A histidine on one of the target's β-strands lies among isoleucine, leucine and glutamate side chains, offering a binder both a ring to rest against and a hydrogen-bond partner. The target is a DUF2283 domain-containing protein from Chloroflexota, possibly just one domain of it, and the binder is a nanobody.

Target sequence: MKVRYDREADILVIEWLPGGVIDHAEHTGSLIAHFTADGRLVLLEILDARRFLAQVLQAALQGEGVLT

Starting nanobody: QVQLQESGGGLVQAGGSLRLSCAASGSISRIYAMGWYRQAPGKEREFVAGIYRNGITGYADSVKGRFTISRDNAKNTVYLQMNSLKPEDTAVYYCAVIERPSERFSLGNPEDYDYWGQGTQVTVSS

Here is the predicted structure of the unmutated complex.
């Protein structure tokens, strides 16, 4: 699994299956997922990545308790 | 509104090469993919090559190994390098973009593309 960040576009790119042959993409909300013809995830793009990461961090901090 | 400007078409001898360009301009929010389609007289428009914003490419079987698609990230521009041209490559070549993707989209489905260029003629003589 490789993770890249496109700073100009603010997109987080997660390469799930390196070398997979992409057949199609699915777009929902802030996510674009690229699949093989038989439905295996090859690559995931997270749009508006800074906002996504801030929300993930906030949730993780709340789940781990409060640091004082 | 997105406007597409193709260039680079022309007349070339079989075995020759051409490089097509397509620049997207206008009110552009985000381009998810750019592609090239072609239409010969009496035939339906067919997929040639496409590239997702992330750089992943797709090609029609008839052009694999001869054509190369690429893009300039800074200019919203896609290129098609066409090598080893054959008379059957003679067609009007259309640039297209996906700006408003459906829930499922691919490079090779023309119904997924929102905007189309006017086309550029490529003629390959024997």

Numbering runs sequentially along each chain, not by an antibody scheme. The histidine is the target's H34, which the nanobody meets with Y52 and N54 of CDR2. In CDR1, Y32 touches target I32, while CDR3 runs along the target strand from D23 to H27. The structures here are models, so every effect on binding is a prediction rather than a measurement. Each round mutates the working design, meaning the best so far, and is judged against it.

## Round 1: N54F

The binder's N54 hydrogen-bonds to target H34 and rests against E45. With phenylalanine there, the nanobody is predicted to bind more tightly, and N54F enters the working design.

F54 contacts the target's I22, H34, L43 and E45 and makes a backbone hydrogen bond to R4. Binder Y32 gains hydrogen bonds to target H34 and E45, although CDR3 loses some contacts. The ring probably covers this partly nonpolar patch better than a small amide.

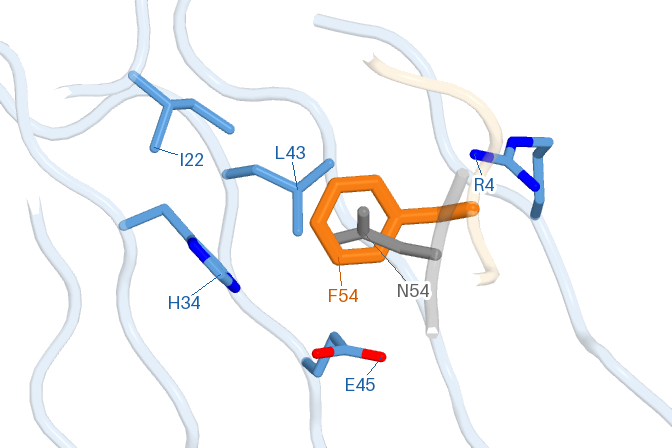
N54F beside target R4, I22, H34, L43 and E45, with the old side chain gray, the new one orange and target residues blue. The close-ups each come from a single predicted structure, whose polar contacts are dashed; the description keeps to bonds found in a majority of the models.

## Round 2: F54D

Aspartate replaces the ring that lies against target I22, H34, L43 and E45. The mutation is predicted to diminish binding sharply, so F54 stays.

No reliable bound arrangement emerges. Losing the ring while bringing a negative charge near target E45 is a plausible cause.

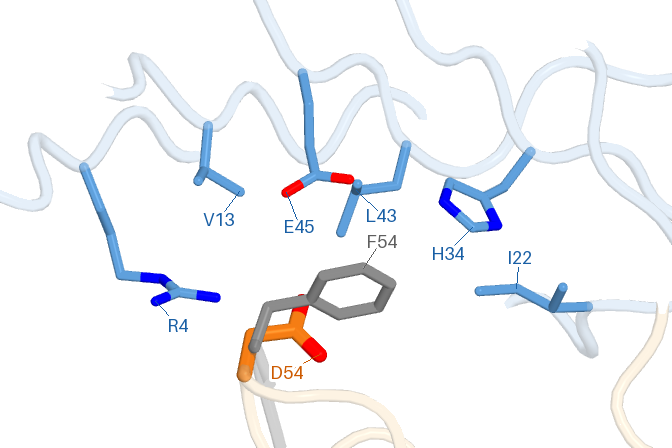
F54D laid onto the earlier design's pose, with target R4, I22, H34, L43 and E45.

## Round 3: Y52L and E103L

The binder's Y52 sits against target I22 and H34, and its E103 forms a backbone-to-backbone hydrogen bond with target H27. Turning both into leucine gives a variant predicted to bind far more weakly, and it is dropped.

The model cannot place it confidently. Leucine can still make a backbone bond, so the lost ring at 52 is the likelier cause, but this pair cannot establish that.

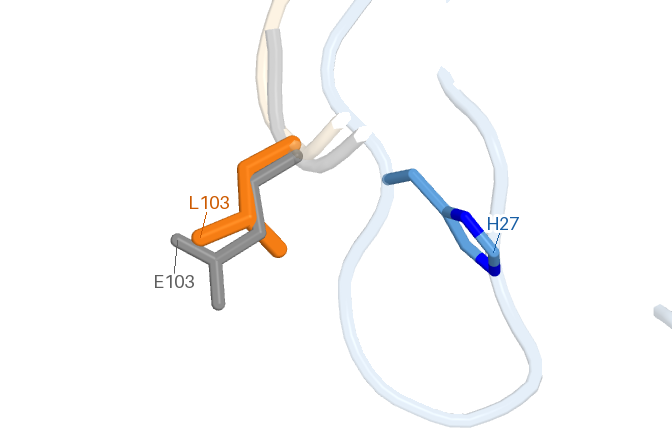
E103L beside target H27.

## Round 4: Y52E and F54M

These mutations replace the neighboring CDR2 rings, both of which touch target I22 and H34. Together they are predicted to diminish binding, and neither is kept.

E52 lies close to the like charge of target E45, while M54 contacts the target's D6, I11 and V13 instead. Charge repulsion and lost ring contacts could both contribute.

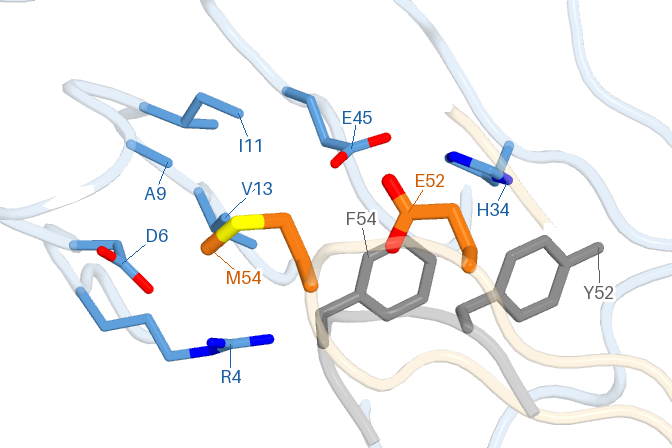
F54M and Y52E with target D6, I11, V13, H34 and E45.

## Round 5: F54R

Arginine takes the place of F54, which lies against target H34, L43 and E45. This variant is predicted to bind much more weakly and is set aside.

Its position on the target is uncertain. Although arginine could in principle pair with target E45, both charges have now fared badly here, suggesting that the patch prefers a neutral ring.

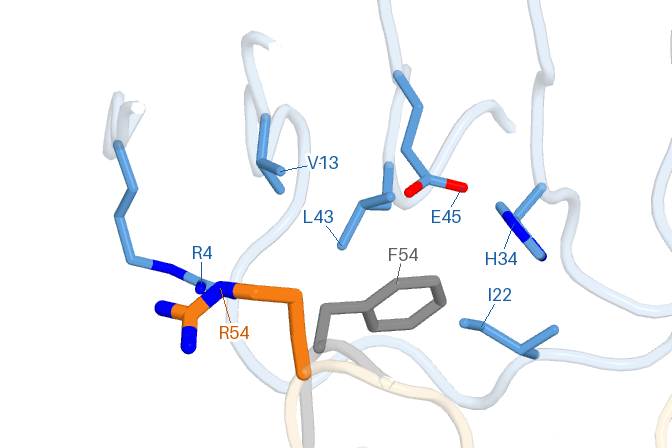
F54R laid onto the earlier design's pose, with target R4, I22, H34, L43 and E45.

## Round 6: G58K

The binder's G58 has no consistent contact with the target. Lysine here is predicted to leave binding about the same, so glycine remains.

K58 hydrogen-bonds to the backbone of target I22 and D23, but F54 loses its contact with target I22, and Y32 no longer rests on H34. Gains and losses may simply cancel.

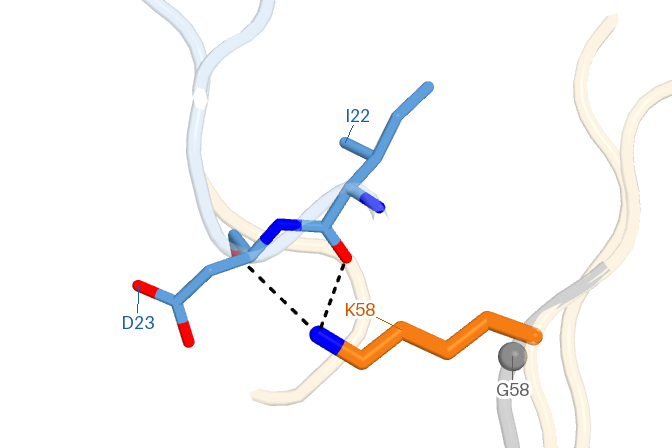
G58K with target I22 and D23.

## Round 7: Y52D and R104Y

Aspartate replaces Y52, which touches target I22 and H34, and tyrosine replaces R104, which lies on target H24 and forms a salt bridge with E26. The predicted result is much weaker binding, and both are discarded.

There is no dependable model of this complex. A ring and a salt bridge are removed at once, so their effects cannot be separated here.

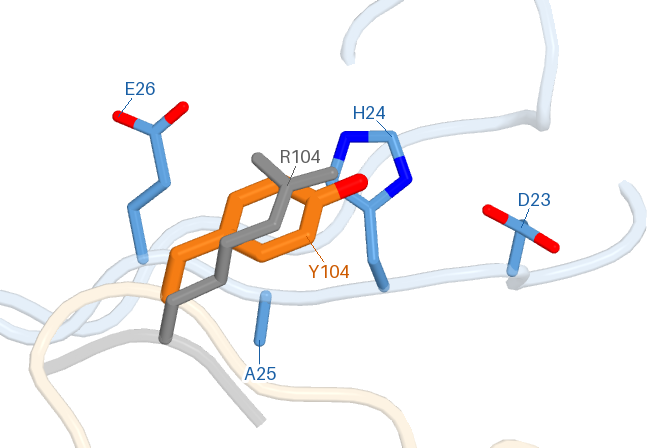
R104Y with target D23, H24, A25 and E26.

## Round 8: R104H

Now R104 changes alone, giving up the side chain that meets target H24 and E26. Predicted binding is essentially unchanged, and the working design keeps arginine.

H104 touches target E26 and hydrogen-bonds to it. The salt bridge appears replaceable, perhaps because water competes for such charged pairs.

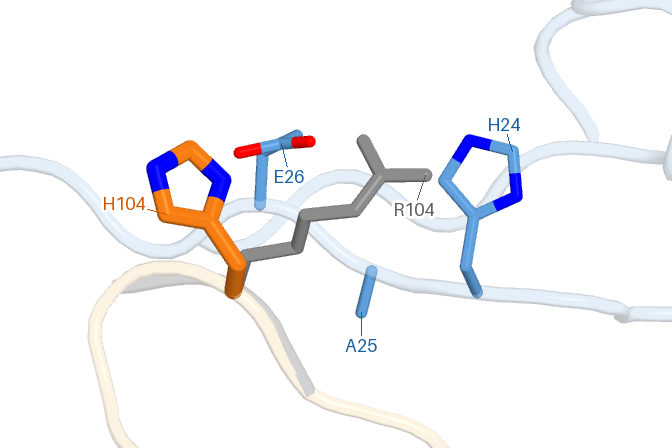
R104H with target H24, A25 and E26.

## Round 9: R53G

Glycine removes the binder side chain that forms a salt bridge with target E45. The variant is predicted to bind about as well as before and is not adopted.

G53 makes no lasting target contact. Since a whole side chain can go at so little cost, arginine probably contributes little here.

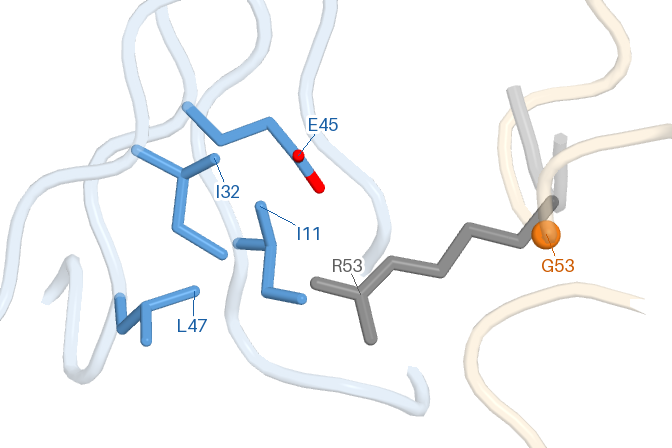
R53G with target I11, I32, E45 and L47.

## Round 10: S102Y

The binder's S102 only grazes target H27. Substituting tyrosine is predicted to diminish binding, so serine stays.

Y102 makes the same marginal contact, and the interface offers no explanation for the loss.

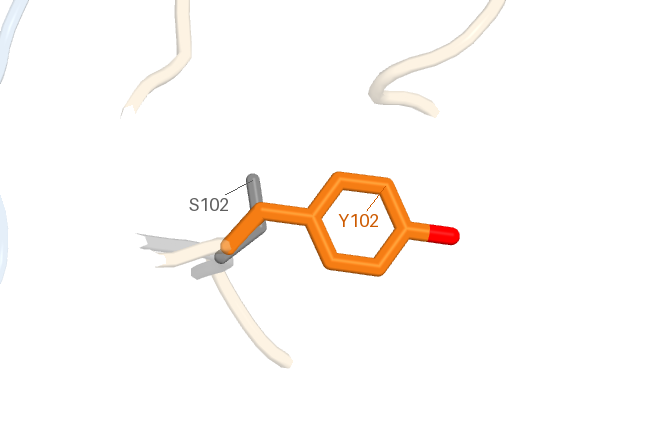
S102Y, with no target residue near enough to be drawn.

## Round 11: F54H

Histidine replaces the phenylalanine lying against target I22, H34, L43 and E45. The mutation is predicted to boost binding, and H54 joins the working design.

H54 keeps the backbone bond to target R4 and the contacts with H34, L43 and E45, loses I22, and adds a hydrogen bond to H34. Binder R53 also switches its salt bridging from target E45 to D6 and E8. Histidine seems to combine phenylalanine's flat ring with the hydrogen bonding of the original asparagine.

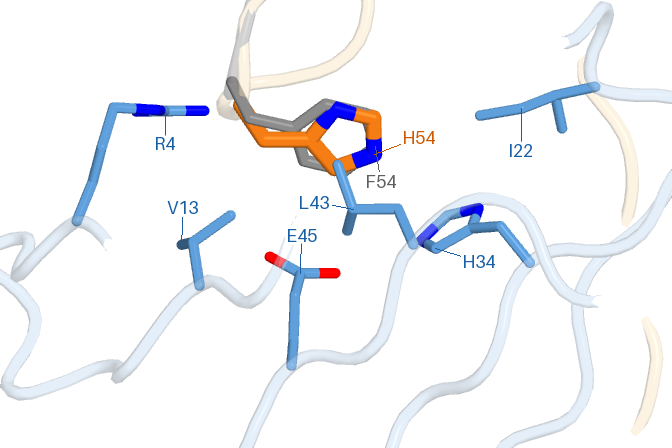
F54H with target R4, I22, H34, L43 and E45.

## Round 12: E103K

This mutation reverses the charge of E103, whose backbone bonds to that of target H27. No real change in binding is predicted, and glutamate is retained.

K103 makes the same bond, as expected for a contact that does not use the side chain.

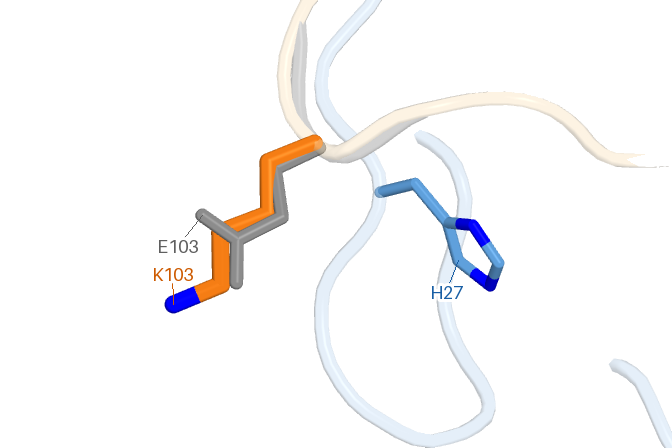
E103K beside target H27.

## Round 13: E103Q

The same binder residue, paired with target H27, becomes neutral glutamine. Predicted binding again holds level, leaving the working design as it is.

The backbone bond persists. With negative, positive and neutral side chains all comparable, charge seems unimportant at 103.

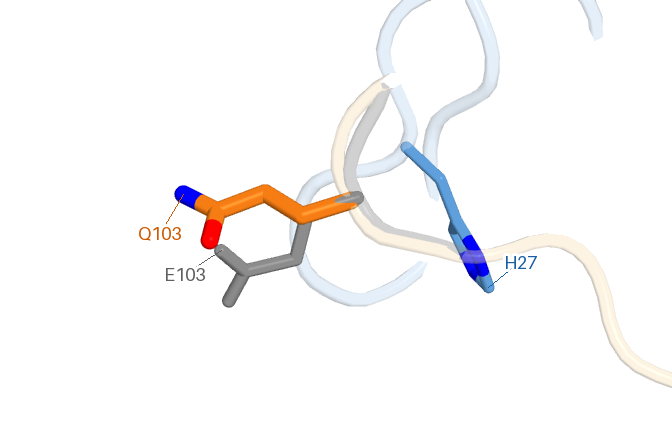
E103Q beside target H27.

## Round 14: Y52S and I56R

The binder's Y52 and I56 both touch target I22, and Y52 also meets H34. With serine and arginine in their places, the nanobody is predicted to bind far more weakly, and the pair is rejected.

The model settles on no convincing complex. Stripping nonpolar cover from target I22 may be responsible, though neither mutation is isolated.

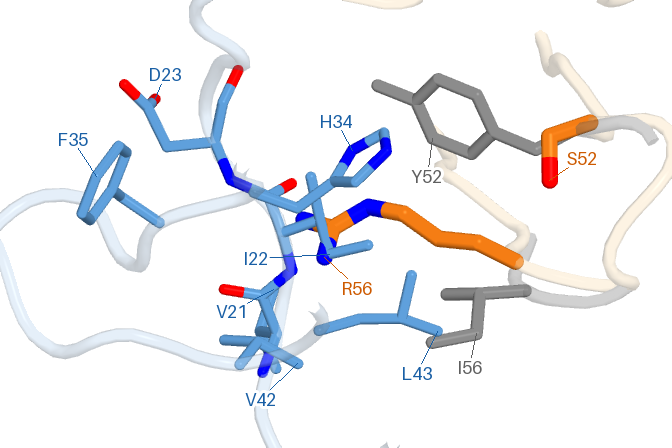
I56R and Y52S laid onto the earlier design's pose, with target I22, D23, H34, V42 and L43.

## Round 15: Y52F and R104H

Y52, against target I22 and H34, loses its hydroxyl, while R104, against target H24 and E26, becomes histidine. The combination is predicted to bind about equally well and is not carried forward.

F52 preserves the tyrosine's contacts, and H104 again hydrogen-bonds to target E26. Since R104H alone made little difference, the hydroxyl at 52 looks dispensable as long as the ring remains.

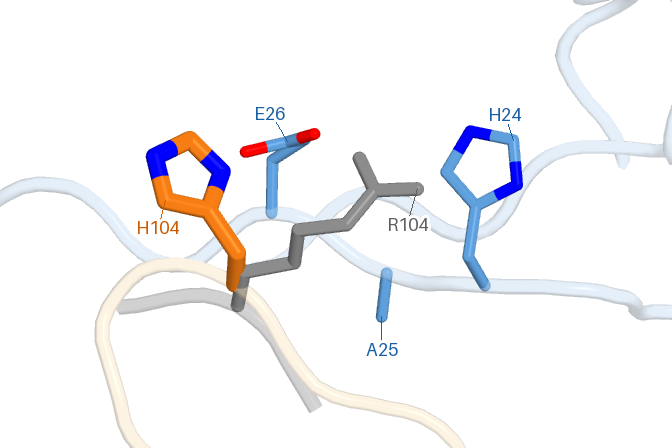
R104H with target H24, A25 and E26.

## Round 16: S29R

In CDR1, S29 just brushes target E8. Arginine here has no appreciable predicted effect on binding, so serine is kept.

R29 finds no stable partner on the target. A nearby opposite charge does not guarantee a salt bridge.

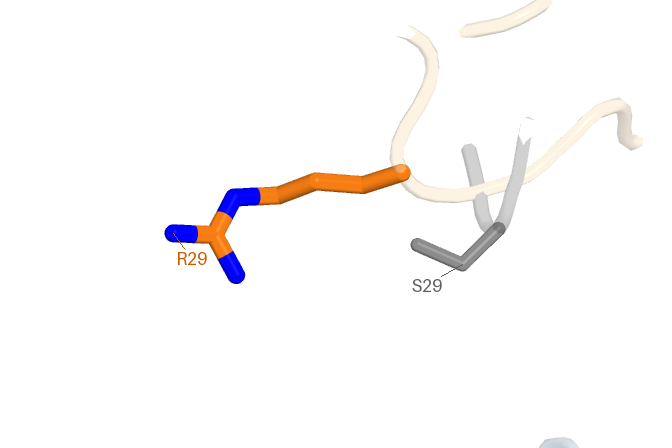
S29R, with the old binder laid onto the new pose and no target residue near enough to be drawn.

## Round 17: Y52D

Aspartate alone now replaces the ring that meets target I22 and H34. This is predicted to diminish binding severely, and Y52 stays.

No trustworthy bound structure results. Y52D by itself could therefore account for round 7. Every variant without an aromatic residue at 52 has fared worse, suggesting that the ring matters, although this is the only isolated test.

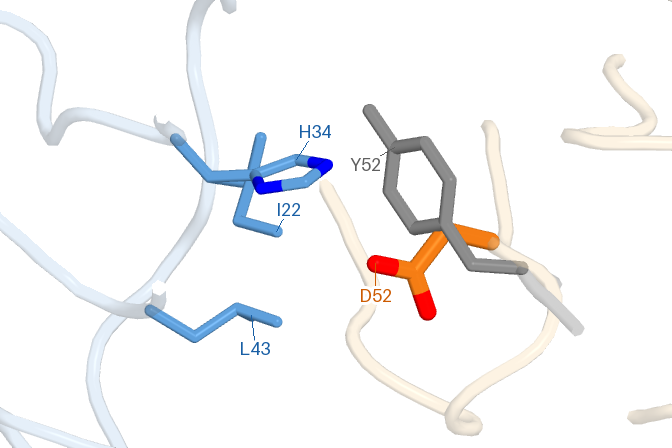
Y52D with target I22, H34 and L43.

## Round 18: S102G and S106Y

Of these CDR3 serines, S102 scarcely reaches target H27 and S106 rests on target H24. The double mutant is predicted to bind more weakly and is left behind.

G102 remains marginal, while Y106 touches both D23 and H24 of the target. The contacts do not explain the decline, and either mutation could be responsible.

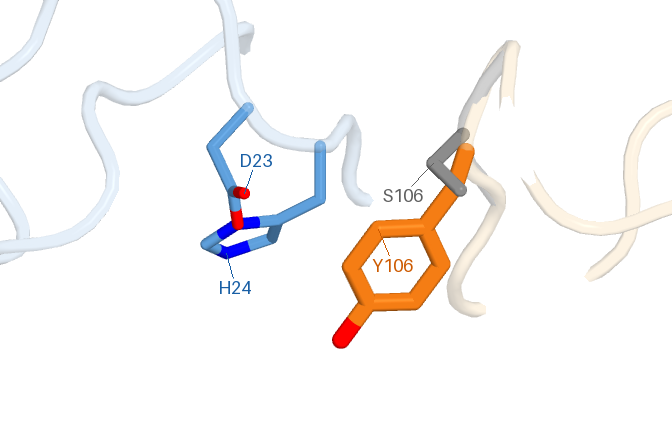
S106Y with target D23 and H24.

## Round 19: R53W and I56W

The binder's R53 forms salt bridges with target D6 and E8 and touches A9, while I56 contacts target I22. With tryptophan at both positions, the nanobody is predicted to bind more tightly, and both mutations enter the working design.

W53 lies against the target's D6, I11, V13 and E45 and hydrogen-bonds to E45. W56 spreads over the target's E15, G20, I22, V42 and L43. Covering more nonpolar surface probably outweighs the lost salt bridges, but the credit belongs to the pair.

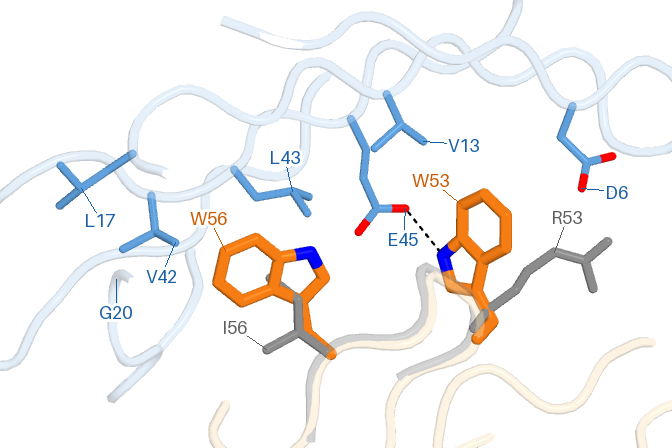
I56W and R53W with target D6, V13, G20, V42, L43 and E45.

## What this target wants

The best design overall carries R53W, N54H and I56W. It is predicted to bind far more tightly than the starting nanobody, with a confidently modeled interface.

Final nanobody: QVQLQESGGGLVQAGGSLRLSCAASGSISRIYAMGWYRQAPGKEREFVAGIYWHGWTGYADSVKGRFTISRDNAKNTVYLQMNSLKPEDTAVYYCAVIERPSERFSLGNPEDYDYWGQGTQVTVSS

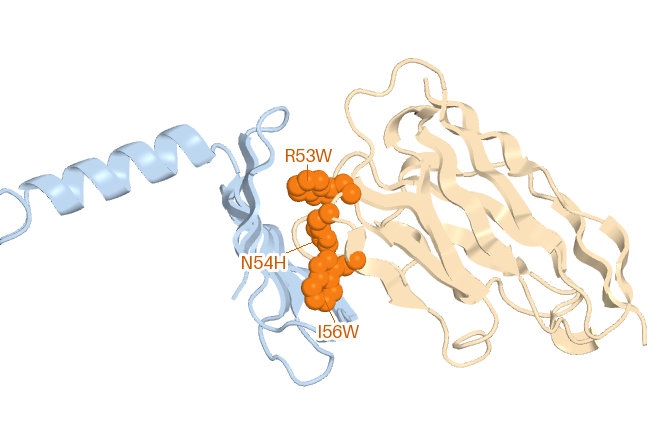
The final complex, with the target pale blue, the binder pale orange and side chains that differ from the start as orange spheres.

The predictions favor an aromatic CDR2 spread across the target's strands. Binder position 52 suits tyrosine or phenylalanine against target I22 and H34. Position 54 suits a ring, best of all histidine, which can also hydrogen-bond to target H34. Tryptophans at 53 and 56, tested only together, extend the coverage to target I11, V13 and V42.

Binder Y32 adds hydrogen bonds to target H34 and E45, while the backbone at binder 103 and 105 pairs with target H27 and A25. Y32 and F105 were never varied, so their side-chain needs are untested. Position 103 tolerates either charge, and 104 accepts histidine.

The predictions argue against aspartate or arginine at binder 54, losing the ring at 52, tyrosine at 102, and S102G combined with S106Y. Adding positive charge at 29 or 58 brings no predicted gain. What the models reward here is close-fitting rings that can also hydrogen-bond to the target's polar side chains.